Designing a minibinder against an archaeal DUF2283 protein

The surface this binder covers is a stretch of beta strands and neighbouring loops, bearing aromatic, acidic and polar side chains. It belongs to the target, a DUF2283 domain-containing protein from Archaea. The binder is a helical minibinder of 90 residues.

Target sequence: MPNFNFSYDKENDDLFLFKPKASSKGSIELGNIILDFNTKKEFVGMQVMDASKFLCDLVKGSASEIRNILNNLTSCKIDTKVRGNLLIIQFLLIANKKEIAPIITMPHIIESSPALAYA

Starting binder: DRIYTKNRAEKTIEKLEEHMKNEEYVEKVKKKVGDDWDEVLELMKKLKERIKNLKEDEKLMKDLNELFEKFLKIYRIVYVEFLKLKQEQN

The two are predicted to dock like this:
Amino acid sequence: MPNFNFSYDKENDDLFLFKPKASSKGSIELGNIILDFNTKKEFVGMQVMDASKFLCDLVKGSASEIRNILNNLTSCKIDTKVRGNLLIIQFLLIANKKEIAPIITMPHIIESSPALAYA
Amino acid sequence: DRIYTKNRAEKTIEKLEEHMKNEEYVEKVKKKVGDDWDEVLELMKKLKERIKNLKEDEKLMKDLNELFEKFLKIYRIVYVEFLKLKQEQN
Repeated sequence: MPNFNFSYDKENDDLFLFKPKASSKGSIELGNIILDFNTKKEFVGMQVMDASKFLCDLVKGSASEIRNILNNLTSCKIDTKVRGNLLIIQFLLIANKKEIAPIITMPHIIESSPALAYA
Repeated sequence: DRIYTKNRAEKTIEKLEEHMKNEEYVEKVKKKVGDDWDEVLELMKKLKERIKNLKEDEKLMKDLNELFEKFLKIYRIVYVEFLKLKQEQN
């Protein structure tokens, strides 16, 4: 799984994830998340708003436990897969010896999105 | 409506202002985000004024919350561009 750079804004519970050396061309906002794509429509970054609350619905743990993991992140790995009409985003968020591995599945709308066709 | 929002707004402003000390990054972000740059500066100024005058009027906390939510929306657009620039150097 590729490594991503990360920054957690604890005051606003915002998680920012960036593929190293990548540039974003366009973004899609889906509820609590913003997805960044490059000119080849490849996933290169993500912003998760209300991250601890959002992630606690996807993995086992309280929002408080997840906030502690996010505050102490040492590694973030993200891989994406397209399966039929679905985009699957797999995370590995590691804080020393604790980890969570959320999975987000959404409709694969990247090719039809006006935002990604033009900036 | 809440003292928590006041503290959040102050810290959020401080985070953005710290990045704004790098004048080279400011010029790049300003070019990238266009009019959102002027809007985030205006909202930041309005927030500072509302926070400064807040001590005696907790009944206006709803107005502070609304202003902060507007600021936060634009802040996220601007702040992420600073983070991307910092990432490119590392």

All structures and binding effects here come from computation, not experiment. Each mutant carries one swap and is compared with the running best, initially the starting binder.

Q: Binder Gln87, in helix 4, rests against target Asn5 and Phe18 and hydrogen-bonds to the backbone of Lys19. Is Gln87 to Leu predicted to benefit binding?

A: No, it looks inconsequential, and Gln87 stays. Leucine still meets Asn5 and Phe18 but gives up the hydrogen bond, while binder Leu83 gains contact with target Ser7. Packing may make up for the lost bond.

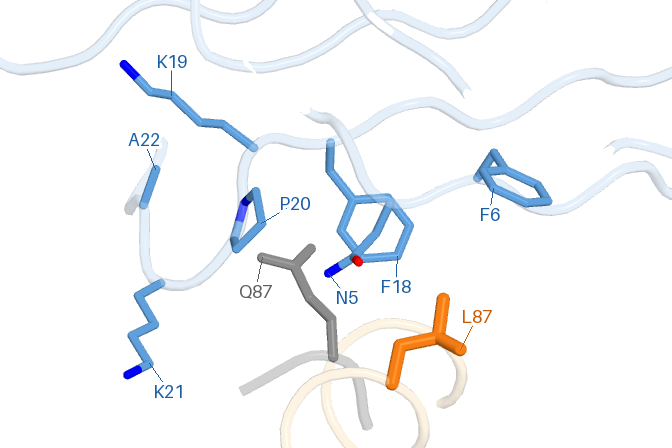
Gln87 to Leu, with the old side chain gray, the new one orange, and target residues including Asn5, Phe18 and Lys19 blue. Only one of the repeated predictions is pictured each time, with dashes for its possible hydrogen bonds; the text follows the consensus of the predictions, so the two can differ.

Q: Binder Lys15, in helix 1, lies against target Asp9 and forms salt bridges with Asp9 and Glu11. Which bin suits Lys15 to Val: stronger binder, weaker binder or no change?

A: Weaker binder, by prediction. The mutant cannot be placed reliably on the target, probably because short, uncharged valine cannot pair with those acids.

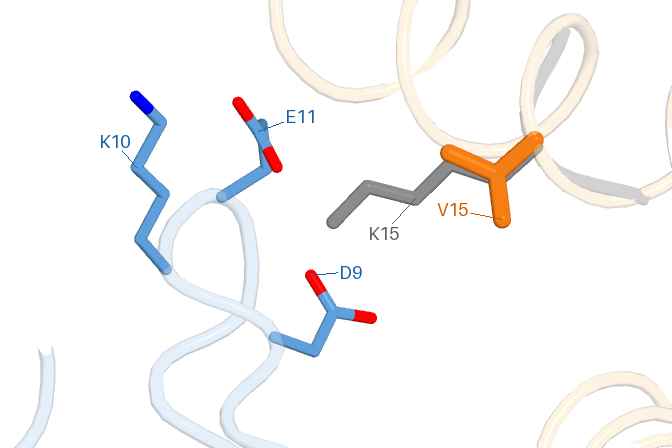
Lys15 to Val, laid onto the earlier pose near target Asp9 and Glu11.

Q: Binder Arg76, in helix 4, forms a salt bridge with target Asp14 and touches Met49. Up, down or flat: predicted binding after Arg76 to Asp?

A: Down. No dependable complex emerges. Aspartate shortens the side chain and reverses its charge, so it may repel Asp14.

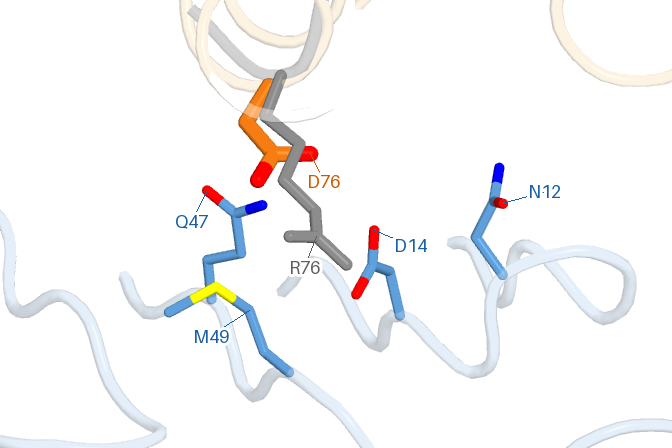
Arg76 to Asp, laid onto the earlier pose near target Asp14 and Met49.

Q: Binder Leu83, in helix 4, sits against target Phe16 and Phe18. Is the Leu83 to Phe mutant expected to keep, gain or lose binding?

A: Likely to lose binding. Its placement becomes uncertain. Phenylalanine is hydrophobic too, but its rigid ring may not fit where leucine does.

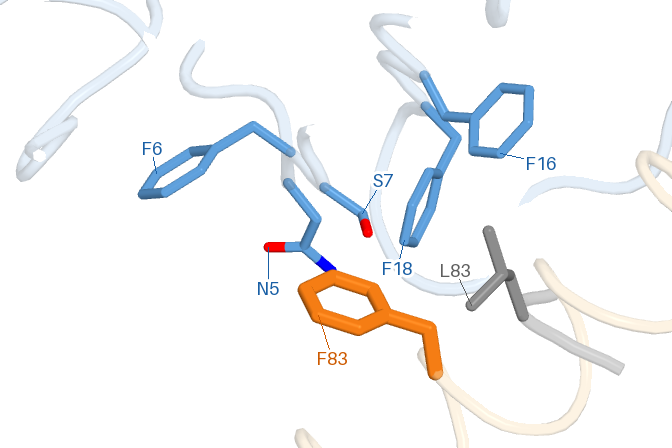
Leu83 to Phe near target Ser7, Phe16 and Phe18.

Q: At that same contact with target Phe16 and Phe18, can binder Leu83 to Arg be regarded as beneficial?

A: No, it is predicted to be detrimental, and no clear binding position is found. A long, charged side chain is probably a poor substitute for leucine on this hydrophobic patch.

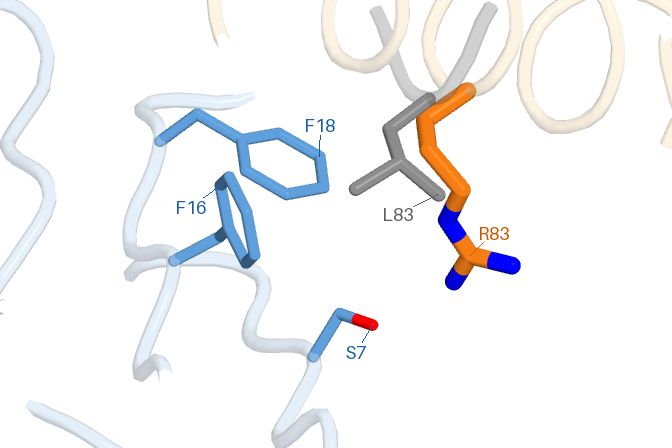
Leu83 to Arg near target Ser7, Phe16 and Phe18.

Q: Binder Arg76 contacts target Asp14 and Met49. Does Arg76 to Leu sort as a stronger binder, a weaker binder or no change?

A: A weaker binder is predicted, with no trustworthy arrangement of the two chains. Leucine could suit methionine but cannot form a salt bridge. Together with the aspartate mutant, this suggests that arginine's charge, reach or both matter.

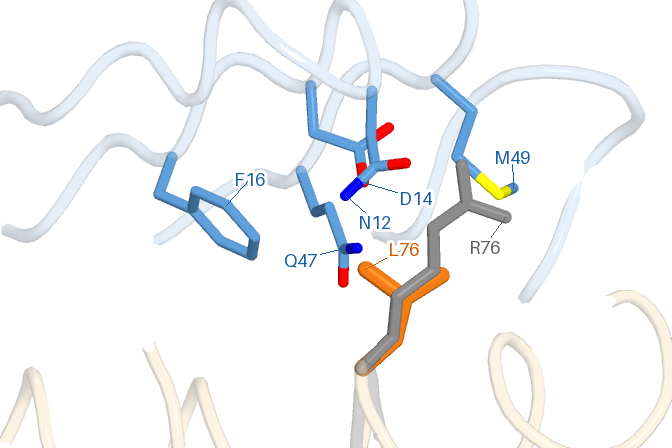
Arg76 to Leu, overlaid on the earlier pose with target Asp14, Phe16 and Met49.

Q: Binder Gln87 reaches target Asn5, Phe18 and the Lys19 backbone. Is modelled binding up, down or flat after Gln87 to Asn?

A: Down. The mutant has no well-defined place on the target. Asparagine keeps the amide but is one carbon shorter. Since leucine is tolerated, nonpolar contact with Phe18 may count for more than the amide.

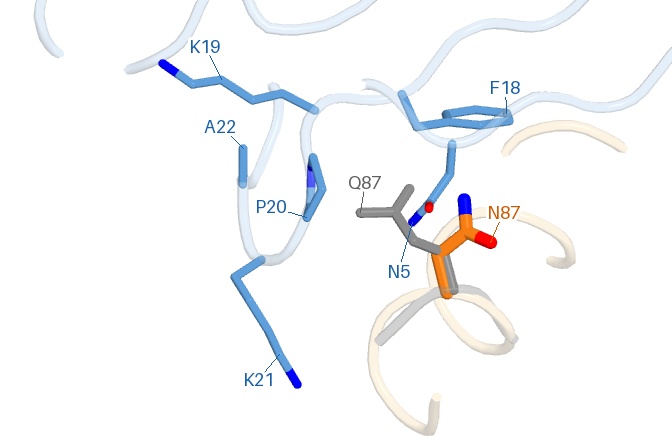
Gln87 to Asn, overlaid on the earlier pose with target Asn5, Phe18 and Lys19.

Q: Binder Leu83 lies on the rings of target Phe16 and Phe18. Should we expect Leu83 to Tyr to keep, gain or lose binding?

A: Likely to lose it. The complex is too uncertain to read contacts from. Phenylalanine, arginine and tyrosine are all larger than leucine, so crowding is a plausible shared cause.

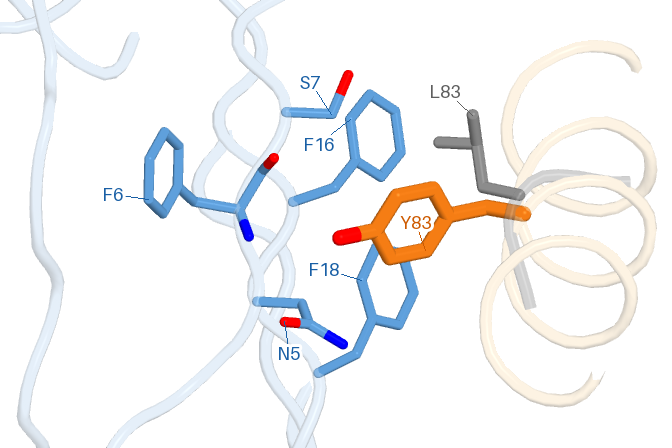
Leu83 to Tyr, laid onto the earlier pose near target Phe16 and Phe18.

Q: Binder Lys84, in helix 4, leans on target Phe18. Can Lys84 to His be expected to help engage the target?

A: No, the computed effect is detrimental, leaving no reliable fit. Lysine's flexible carbon chain may lie along Phe18 in a way the shorter, stiffer histidine cannot.

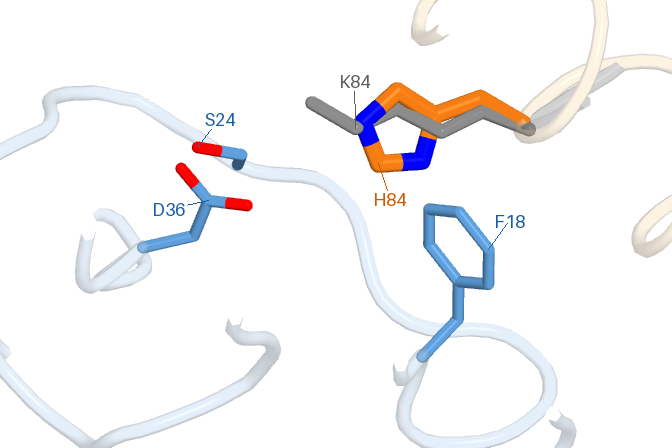
Lys84 to His, laid onto the earlier pose near target Phe18, Ser24 and Asp36.

Q: Binder Val40, in helix 3, makes no consistent contact with the target. Where does Val40 to Ile belong: stronger binder, weaker binder or no change?

A: A far stronger binder is predicted, and this mutant becomes the running best. Ile40 also stays off the target, but the binder shifts position. Binder Arg2 gains contact with target Met49 and a salt bridge with Asp50. Binder Arg8 settles against target Asn12 and loses its hydrogen bond to the Glu11 backbone. Binder Leu72 leaves target Asn12, and binder Arg76 loses its bridge to target Asp14. The extra carbon may alter how the helices pack together, and so how they meet the target.

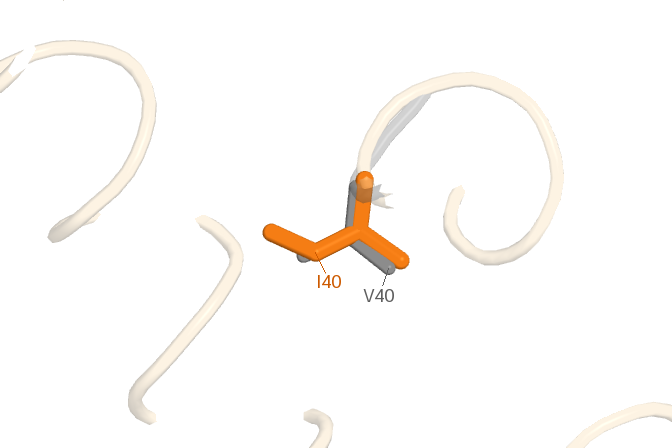
Val40 to Ile, with the old binder laid onto the new pose and no target residue near enough to draw.

Q: With Ile40 carried forward, binder Ile77 in helix 4 has no regular partner on the target. Up, down or flat: computed binding after Ile77 to Met?

A: Far down, with no credible docking. Direct contacts do not explain this. Branched isoleucine may help support the helix that carries much of the interface.

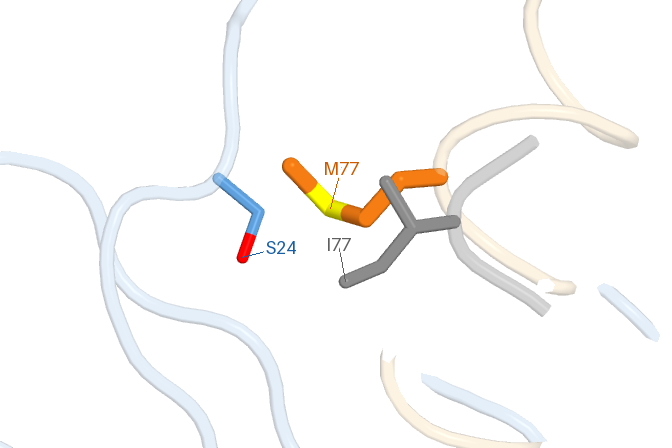
Ile77 to Met near target Ser24.

Q: Binder Lys31, in helix 2, has no lasting contact with the target. Is Lys31 to Glu expected to keep, gain or lose binding?

A: Likely to keep it, and the swap is not carried forward. Glutamate finds no target partner either, which may be why reversing the charge matters little.

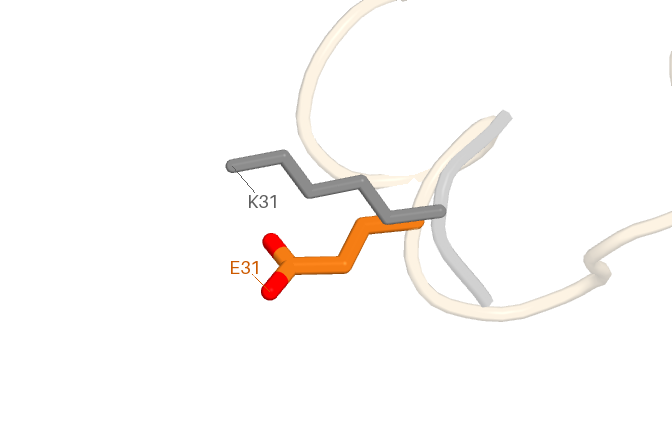
Lys31 to Glu, with no target residue near enough to draw.

Q: Binder Thr12, in helix 1, hydrogen-bonds to target Asn12. Can Thr12 to Tyr be regarded as beneficial for binding?

A: No, it is predicted to be highly detrimental. Tyrosine lies against target Asn12 and Asp14 and hydrogen-bonds to Asp14, while binder Leu83 gains contact with target Phe16. However, the original hydrogen bond goes, binder Arg2 loses target Met49 and Asp50, and binder Arg8 stops packing against target Asn12. The bulky ring may win its local contacts by displacing more valuable ones.

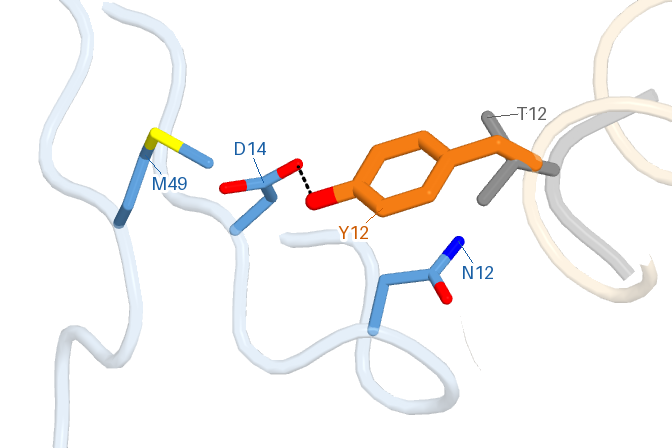
Thr12 to Tyr near target Asn12, Asp14 and Met49.

Q: Binder Tyr25, in helix 2, does not consistently touch the target. Which bin takes Tyr25 to Phe: stronger binder, weaker binder or no change?

A: Stronger binder, by prediction, so Phe25 joins Ile40 in the running best. Phenylalanine adds no target contact that would explain the gain. Removing the hydroxyl may improve packing within the binder.

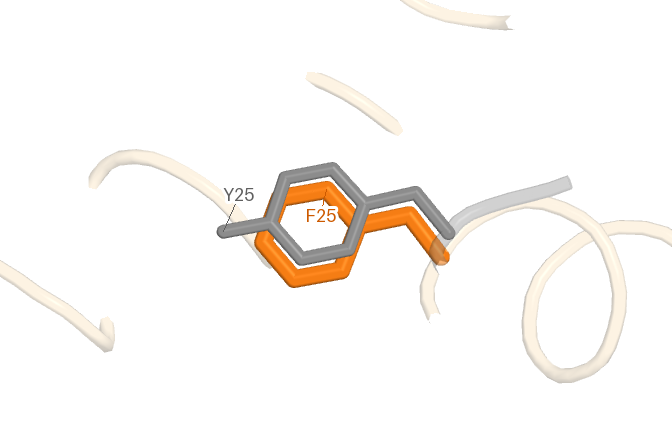
Tyr25 to Phe, with no target residue close enough to show.

Q: Binder Lys15 still bridges target Asp9 and Glu11. Does predicted binding go up, go down or stay flat after Lys15 to Ala?

A: Sharply down. No convincing complex remains. As with valine, the likely cause is the loss of a positive charge that reaches the acidic pair.

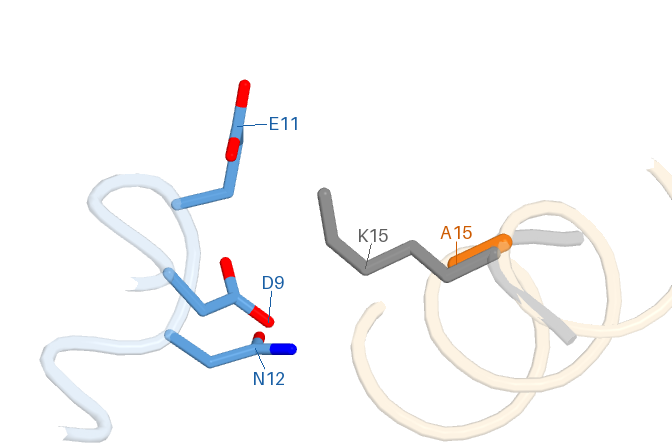
Lys15 to Ala, overlaid on the earlier pose with target Asp9, Glu11 and Asn12.

Q: Binder Arg2, in a loop at the start of the chain, forms a salt bridge with target Asp50. Would Arg2 to Lys be expected to keep, gain or lose binding?

A: Likely to lose a great deal. The binder's position is no longer clear, even though the charge is preserved. Arginine's longer reach and broad guanidinium group may be needed to hold Asp50.

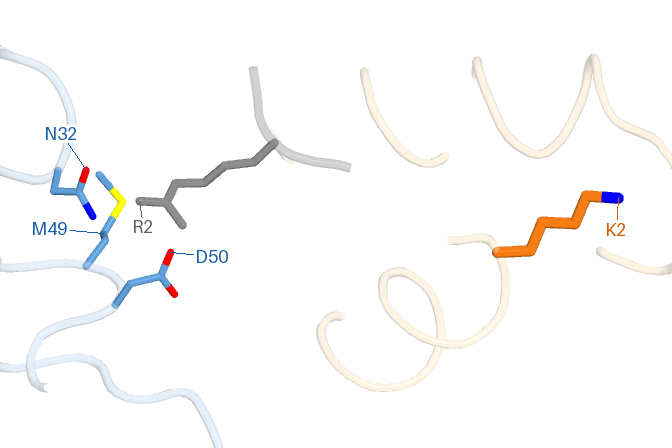
Arg2 to Lys, overlaid on the earlier pose with target Asn32, Met49 and Asp50.

Q: Binder Arg8, in helix 1, touches and hydrogen-bonds to target Asn12 and forms a salt bridge with Asp14. Is Arg8 to His predicted to be beneficial?

A: No, it appears inconsequential, and Arg8 stays. Histidine keeps the packing against Asn12 but neither polar interaction, suggesting that those bonds add little here.

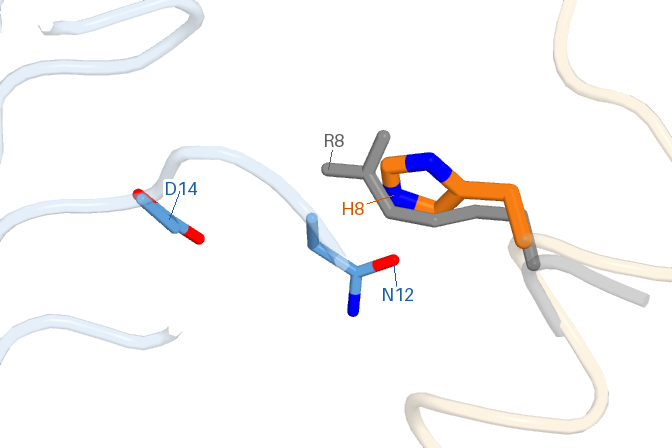
Arg8 to His near target Asn12 and Asp14.

Q: Binder Lys15 pairs with target Asp9 and Glu11. How does Lys15 to Glu sort: stronger binder, weaker binder or no change?

A: A far weaker binder is predicted, with no settled position on the target. Like valine and alanine, glutamate cannot make the salt bridges, and it probably adds repulsion.

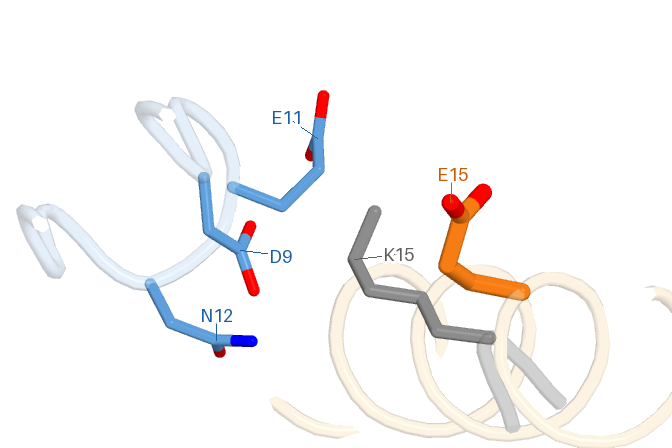
Lys15 to Glu, laid onto the earlier pose near target Asp9, Glu11 and Asn12.

The overall best design carries Val40 to Ile and Tyr25 to Phe, and is predicted to bind far better than the start.

Final binder: DRIYTKNRAEKTIEKLEEHMKNEEFVEKVKKKVGDDWDEILELMKKLKERIKNLKEDEKLMKDLNELFEKFLKIYRIVYVEFLKLKQEQN

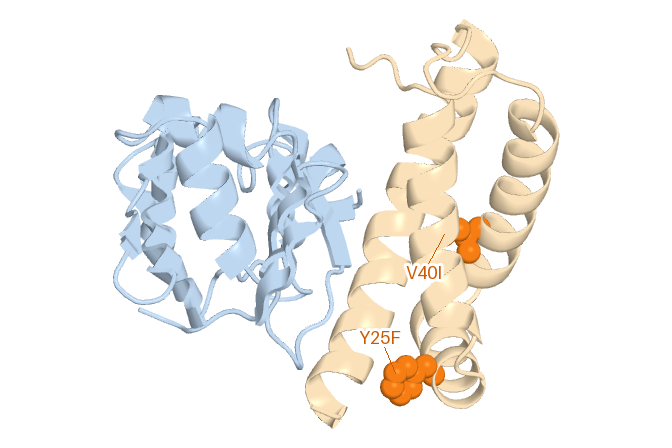
The final complex, with the target pale blue, the binder pale orange, and the changed side chains Phe25 and Ile40 as orange spheres.

Against this target, the predictions favor long, positive side chains facing its acids. Binder position 15 wants lysine for target Asp9 and Glu11, and position 2 wants arginine for Asp50. Position 76 also favors arginine, which in the final design bridges target Asp36 and contacts Ile34 and Gln47, although its swaps come before the shift in pose. Beside target Asn12, small, polar threonine suits binder position 12, while position 8 accepts arginine or histidine.

They also favor a close fit of helix 4 over the aromatic patch, with binder Tyr79 on target Phe16 and binder Val80, Leu83, Lys84 and Gln87 around target Phe18. Positions 79 and 80 are untested, and 87 tolerates leucine. The swaps to avoid add bulk at 12 or 83, remove positive charge at 15 or 76, or put lysine at 2, histidine at 84 or asparagine at 87. Away from the interface, the predictions favor isoleucine at 40 and 77 and phenylalanine at 25, probably because these shape the scaffold that presents the contacts.